# Tuning a minibinder against a Treponema RelE/ParE family toxin

The starting design is a helical minibinder of 91 residues, modelled against a type II toxin-antitoxin system RelE/ParE family toxin from Treponema.

Target sequence: MEVEKKIHADFFKTEQNNEPVRDFLKALSPEDKKSVGADIMAVEMSWPIGYPMVRKLDTDLWEVRTGISDKRIGRIMFTVSGNTMILLDLFDNCVVE

Starting design: MSKKELGYFLINVLRNIGGLDRETRAMIVVLVLRFFSSLYSGDPEKARDPRYQKRFEEARKAYEEAKKDPSEENARKFAEELEKFLEEFYQ

This is the structural model for those sequences.
């Protein structure tokens, strides 16, 4: 019996075929890549989902927060179109103060 | 969702930014510029055309103000310049 995703993540692709979120993930260590990937998959499996993992920012705009090593927080902004969560961009904020 | 549709969606996000904390508003401003910069530079013929260069430069000036101070007013001005750019870009 296969586990069913509620929504499917896809990477936003620019006109130049660059994928900002995918490129960020490729630059992570194997451990961080696995951790961030698991957080994205958790959204896919449980959508719709809210705090603390996902915050709604506007109609059809959300962010998923994912922990990265060294007390960093990744904030991945996404929109939903049909049954797809489109990963638009990522911001890497260091937790300060 | 087409790039044109996503562009208008993001413009509307800027117009409705007021309920968010400052840090999140600043992130949205940056995200929107990155999207439009990718759109603009992804069309070499239009990127070389002075008309589109000038229109995008006006949007970037509004971006710089919204980056410094992501107020509702500055976000709306940025959205307005992006809408002018987008309308022309897909004509």
């Amino acid at each position: 019996m296969e586990v069913e995703k509620k929504i499917h993540a896809d990477f936003f692709k620019t006109e130049q075929n660059n994928e900002p979120v995918r490129d960020f993930l490729k630059a992570l260590s194997p451990e961080d890549k696995k951790s961030v990937g698991a957080d994205i998959m958790a959204v896919e499996m449980s959508w719709p989902i809210g705090y603390p993992m996902v915050r709604k920012l506007d109609t059809d705009l959300w962010e998923v927060r994912t922990g990265i090593s060294d007390k960093r927080i990744g904030r991945i902004m996404f929109t939903v179109s049909g049954n797809t969560m489109i990963l638009l961009d990522l911001f890497d904020n260091c937790v300060v103060e | 969702m087409s790039k044109k549709e996503l562009g208008y969606f993001l413009i509307n996000v800027l117009r409705n930014i007021g309920g968010l904390d400052r840090e999140t508003r600043a992130m949205i401003v940056v995200l929107v510029l990155r999207f439009f910069s990718s759109l603009y530079s992804g069309d070499p013929e239009k990127a070389r055309d002075p008309r589109y260069q000038k229109r995008f430069e006006e949007a970037r000036k509004a971006y710089e103000e919204a980056k410094k101070d992501p107020s509702e007013e500055n976000a709306r001005k940025f959205a307005e310049e992006l809408e002018k750019f987008l309308e022309e870009f897909y004509q």

The binder lays its first two helices, and the loop between them, across the target's strands and nearby loops. Binder M27, I28, V30 and L31 cover a hydrophobic patch around the target's M77 and F91. Binder K3, D21, E23 and R34 form salt bridges with the target's E15, R55, R75 and D89, respectively.

All structures and binding outcomes here are computed predictions, not measurements. Each step is compared with the parent sequence, meaning the best design so far.

## 1. V13L

If we swap in V13L, does the binder hold the target any differently? Yes, its predicted hold is far weaker, so the parent stays. V13, on the first helix, rests against the target's D58 and L61. With leucine, the binder cannot be reliably placed, suggesting little room for a longer side chain.

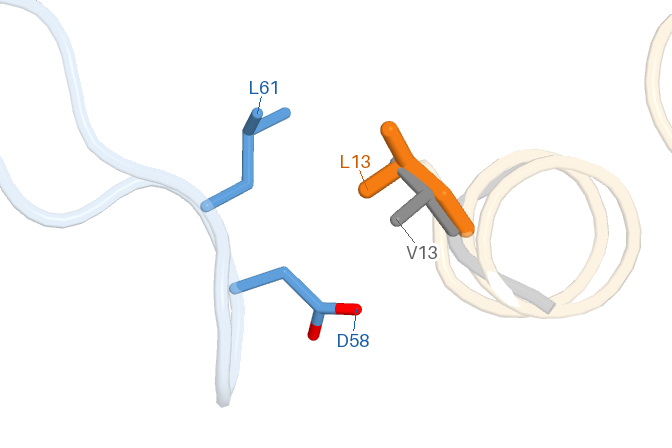
V13L beside target D58 and L61, with the old side chain gray, the new one orange and target residues blue. Only one of the repeated predictions is pictured each time, with dashes for its possible hydrogen bonds; only those that persist from model to model count as bonds in the text.

## 2. D21W

Does the D21W variant bind less well than the parent? Yes, it is predicted to bind far less well, and is dropped. Loop residue D21 pairs with the target's R55. Tryptophan removes the charge and adds bulk, either of which could explain why no convincing complex emerges.

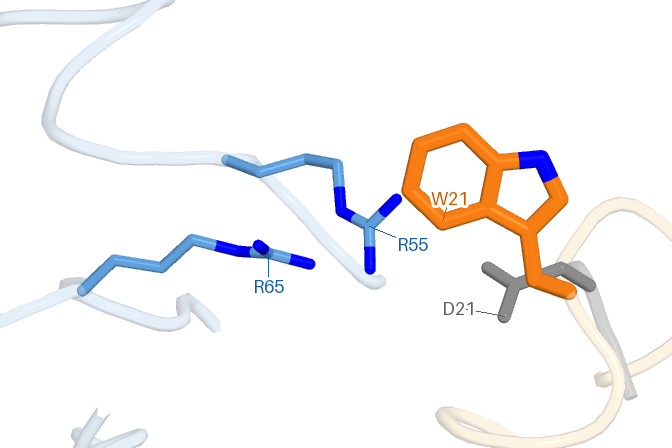
D21W near target R55 and R65.

## 3. M27I

Does M27I improve recognition of the target? Yes, predicted recognition improves, and this variant becomes the parent. On the second helix, isoleucine touches the target's R75, M77 and F91, as methionine did, while binder I28 trades target M77 for L61. The stiffer, branched side chain may seat the helix better on this patch.

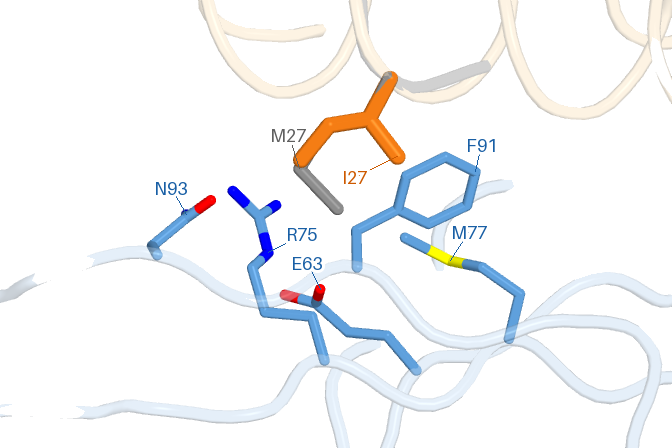
M27I with target residues including R75, M77 and F91.

## 4. L39Y

Does the L39Y variant bind more tightly than the parent? No, modelled binding is much weaker, and we keep leucine. L39, late in the second helix, only grazes the target's E15, whereas tyrosine also reaches F12 and T14.

However, binder K3 loses its contact with target F12 and its hydrogen bond to the K13 backbone, and binder S41 loses its bond to target Q16. The ring seems to gain contacts by displacing more useful ones.

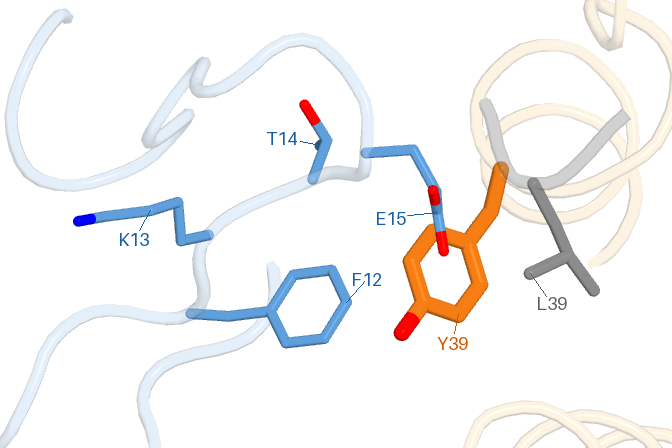
L39Y beside target F12, K13, T14 and E15.

## 5. V30I+S41T

Does V30I+S41T give the target a stronger partner? No, the predicted partner is about equivalent, so neither substitution is kept. Both are on the second helix and conserve its contacts: I30 still meets the target's F91, and T41 retains a hydroxyl and the hydrogen bond to target Q16.

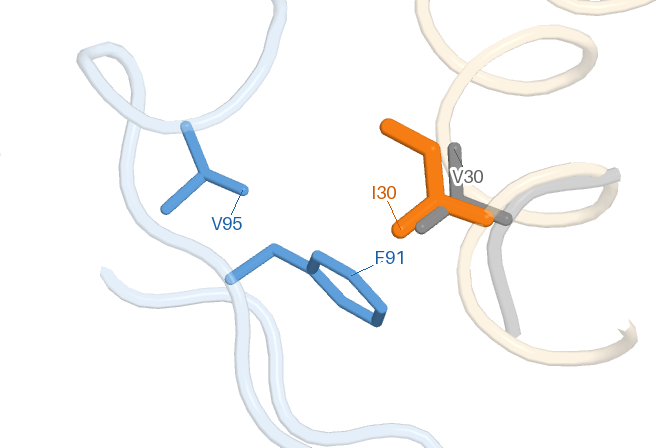
V30I near target F91 and V95.

## 6. K4Q+L33F

Does K4Q+L33F bring about stronger binding? No, computed binding roughly matches the parent, which stays. These positions lie on the first and second helices, but neither steadily touches the target before or after, which probably explains the indifference.

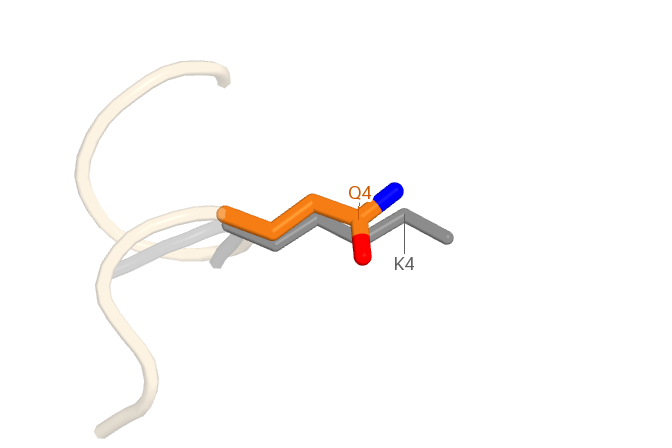
K4Q, with no target residue close enough to draw.

## 7. S41T+E87K

With S41T+E87K, does the binder's hold change? Not really: the predicted hold is similar, and the pair is set aside. Threonine again preserves the hydrogen bond to the target's Q16. The charge reversal at binder position 87, on the fifth helix, involves no lasting target contact.

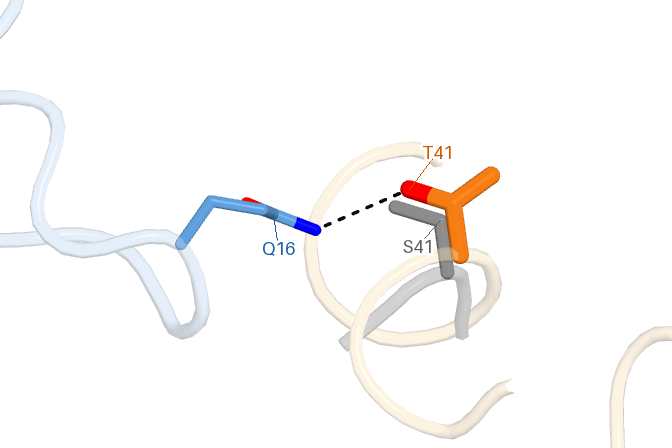
S41T beside target Q16.

## 8. K4Q

Does the variant with K4Q alone bind less well? No, it is expected to bind about as well, and the parent stands. Neither lysine nor glutamine engages the target steadily, so this positive charge appears dispensable.

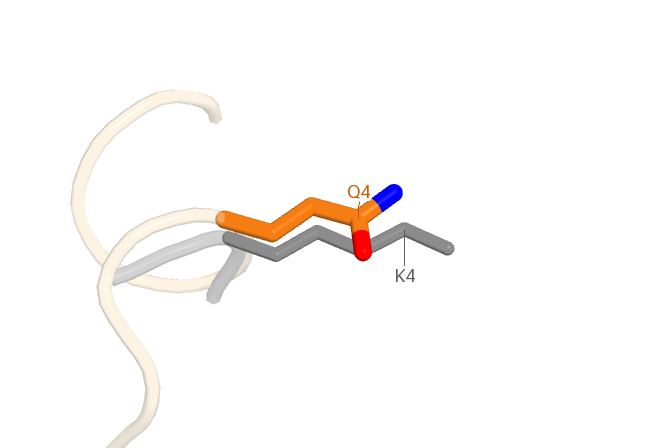
K4Q alone, with no target residue near enough to show.

## 9. E23S

Does E23S confer better recognition? No, predicted recognition worsens sharply, so glutamate stays. Early in the second helix, the salt bridge from E23 to the target's R75 becomes a hydrogen bond from serine. Binder S38 gains a hydrogen bond to target Q16, but neutral contacts apparently cannot replace the charge pair.

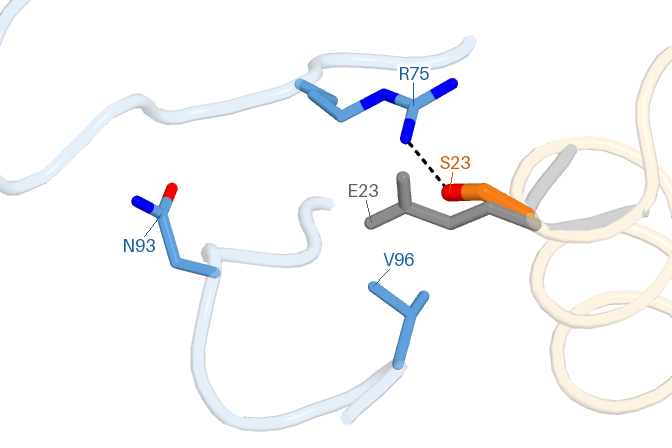
E23S near target R75, N93 and V96.

## 10. L20F

Is binding tighter with L20F? No, it is predicted to be far weaker, and the parent is retained. Loop residue L20 leans on the target's L57. Phenylalanine is also hydrophobic, yet leaves the binder without a dependable position, perhaps because its flat ring fits poorly.

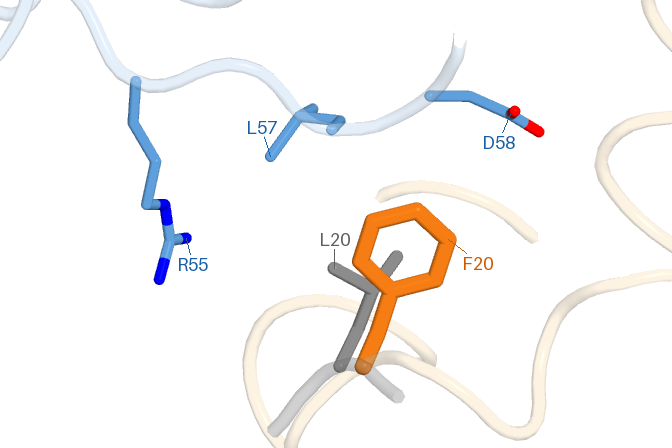
L20F near target R55, L57 and D58.

## 11. R34A

Does R34A make the binder a stronger partner? No, the modelled partner is much weaker and is discarded. From the second helix, R34 forms a salt bridge with the target's D89 and lies against F91. Alanine offers neither charge nor reach, and the binder docks differently, with A34 touching target A42. The arginine probably anchors the original orientation.

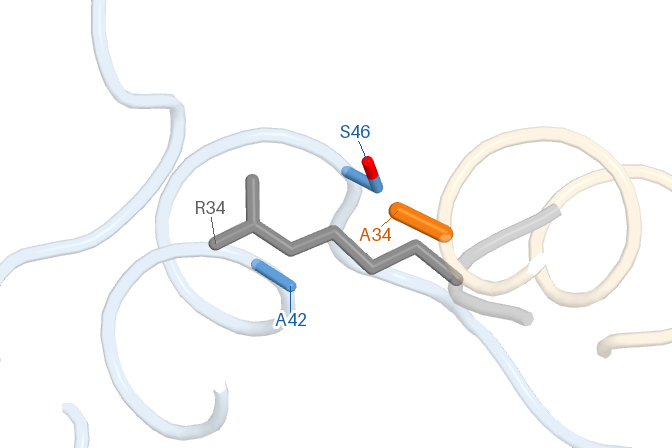
R34A near target A42 and S46, with the old binder laid onto the new pose.

## 12. T24W+I27M

Does stronger binding result from T24W+I27M? No, predicted binding weakens greatly, and neither is adopted. On the second helix, T24 hydrogen-bonds to the target's R55 and R75 and touches L57, while I27 meets R75, M77 and F91. The variant finds no credible placement.

Since the starting design accommodated M27, crowding by tryptophan is a plausible cause, but this step does not separate the two.

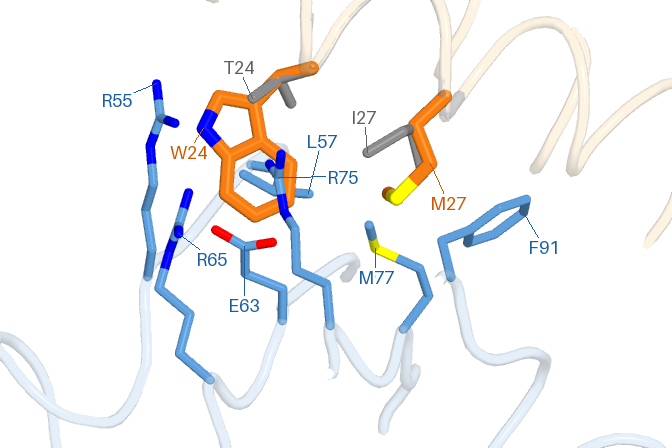
T24W+I27M laid onto the earlier pose, near target residues including R55, L57, R75, M77 and F91.

## 13. L20I

Does L20I alter the hold on the target? Yes, the computed hold is far weaker, so leucine remains. Isoleucine still touches the target's L57, so the contacts do not explain the loss. Taken with L20F, this suggests the loop is sensitive to side-chain shape.

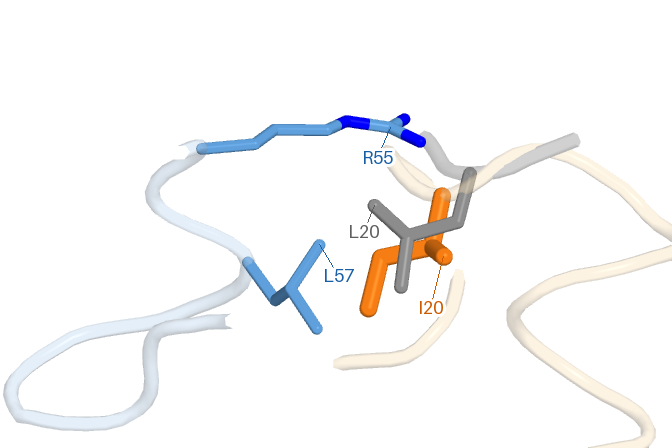
L20I near target R55 and L57.

## 14. E23K

Does the E23K variant bind less well than the parent? Yes, far less well in the prediction, and it is dropped. Lysine replaces the salt bridge to the target's R75 with a like charge, and no reliable complex forms. Together with E23S, this points to a preference for an acid here.

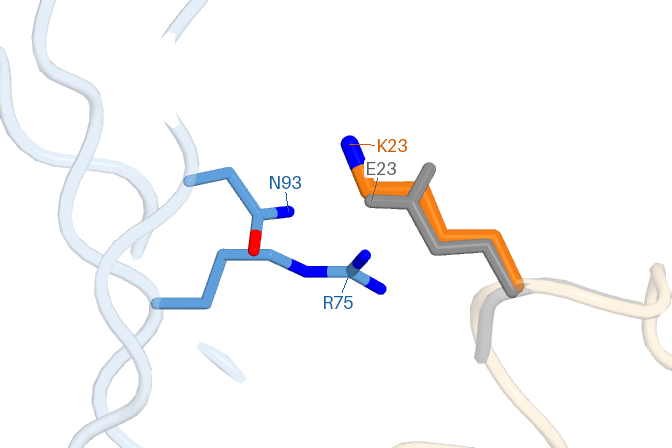
E23K laid onto the earlier pose, near target R75 and N93.

## 15. L31V+S38D

Does L31V+S38D improve recognition? No, predicted recognition is much worse, and the parent stays. On the second helix, L31 reaches the target's M77, D89 and F91, while S38 touches T14 and makes a backbone hydrogen bond with Q16.

The variant's placement is uncertain. Valine may leave a gap, or aspartate may clash with the charge of nearby target E15; we cannot assign blame.

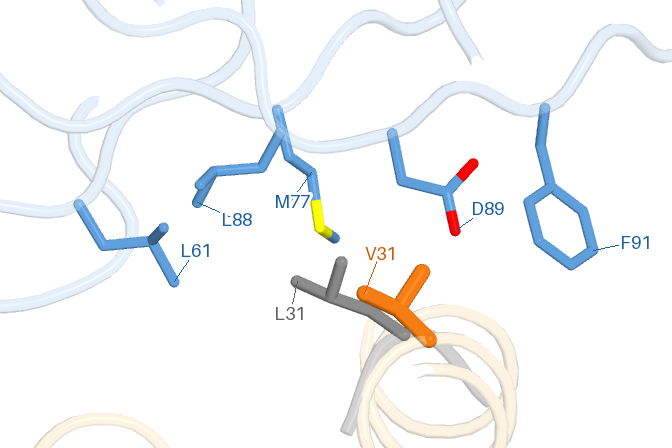
L31V near target L61, M77, L88, D89 and F91.

## 16. F9A+D43N

Does the F9A+D43N variant bind more tightly? Yes, it is predicted to bind far more tightly, and becomes the parent. F9, on the first helix, touches the target's D60, L61 and T79; alanine keeps only D60. Loop position 43 has no steady target contact either way.

Binder L31 now reaches target L61, and binder M1 gains a backbone hydrogen bond with target S81, while binder L20 leaves target L57. Removing the ring may let the helices settle better, though neither substitution was tried alone.

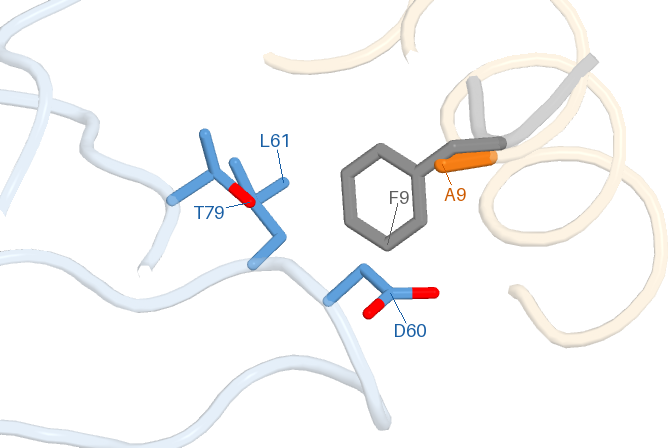
F9A beside target D60, L61 and T79.

## What this target wants from a binder

The best design carries F9A+M27I+D43N. Its interface is confidently modelled, and its predicted binding is far better than that of the starting design.

Final design: MSKKELGYALINVLRNIGGLDRETRAIIVVLVLRFFSSLYSGNPEKARDPRYQKRFEEARKAYEEAKKDPSEENARKFAEELEKFLEEFYQ

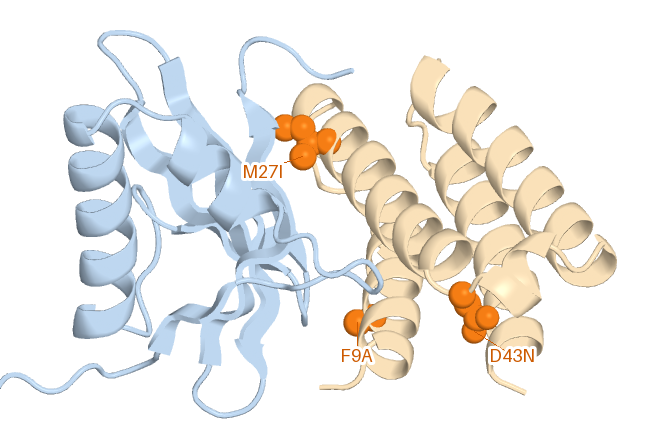
The final complex, with the target pale blue, the binder pale orange and the changed side chains as orange spheres.

The predictions favor an aliphatic core of binder I27, I28, V30 and L31 over the target's L61, M77 and F91, with isoleucine preferred to methionine at 27. Beside it, they favor a compact V13 and, at least alongside N43, a small A9.

Around the rim, they favor complementary charges, with binder D21 facing target R55 and binder R34 facing target D89. Binder K3 pairs with target E15, T24 hydrogen-bonds to target R75, and serine or threonine at 41 serves target Q16. Binder E23 and L20 also look worth keeping: every replacement fared badly, although neither shows a steady contact in the final complex.

The predictions argue against added bulk at binder positions 13, 20, 21 and 39, and against removing or reversing the charges at 21, 23 and 34. The substitutions tried at 4, 33 and 87, which make no steady target contact, offer no evident gain.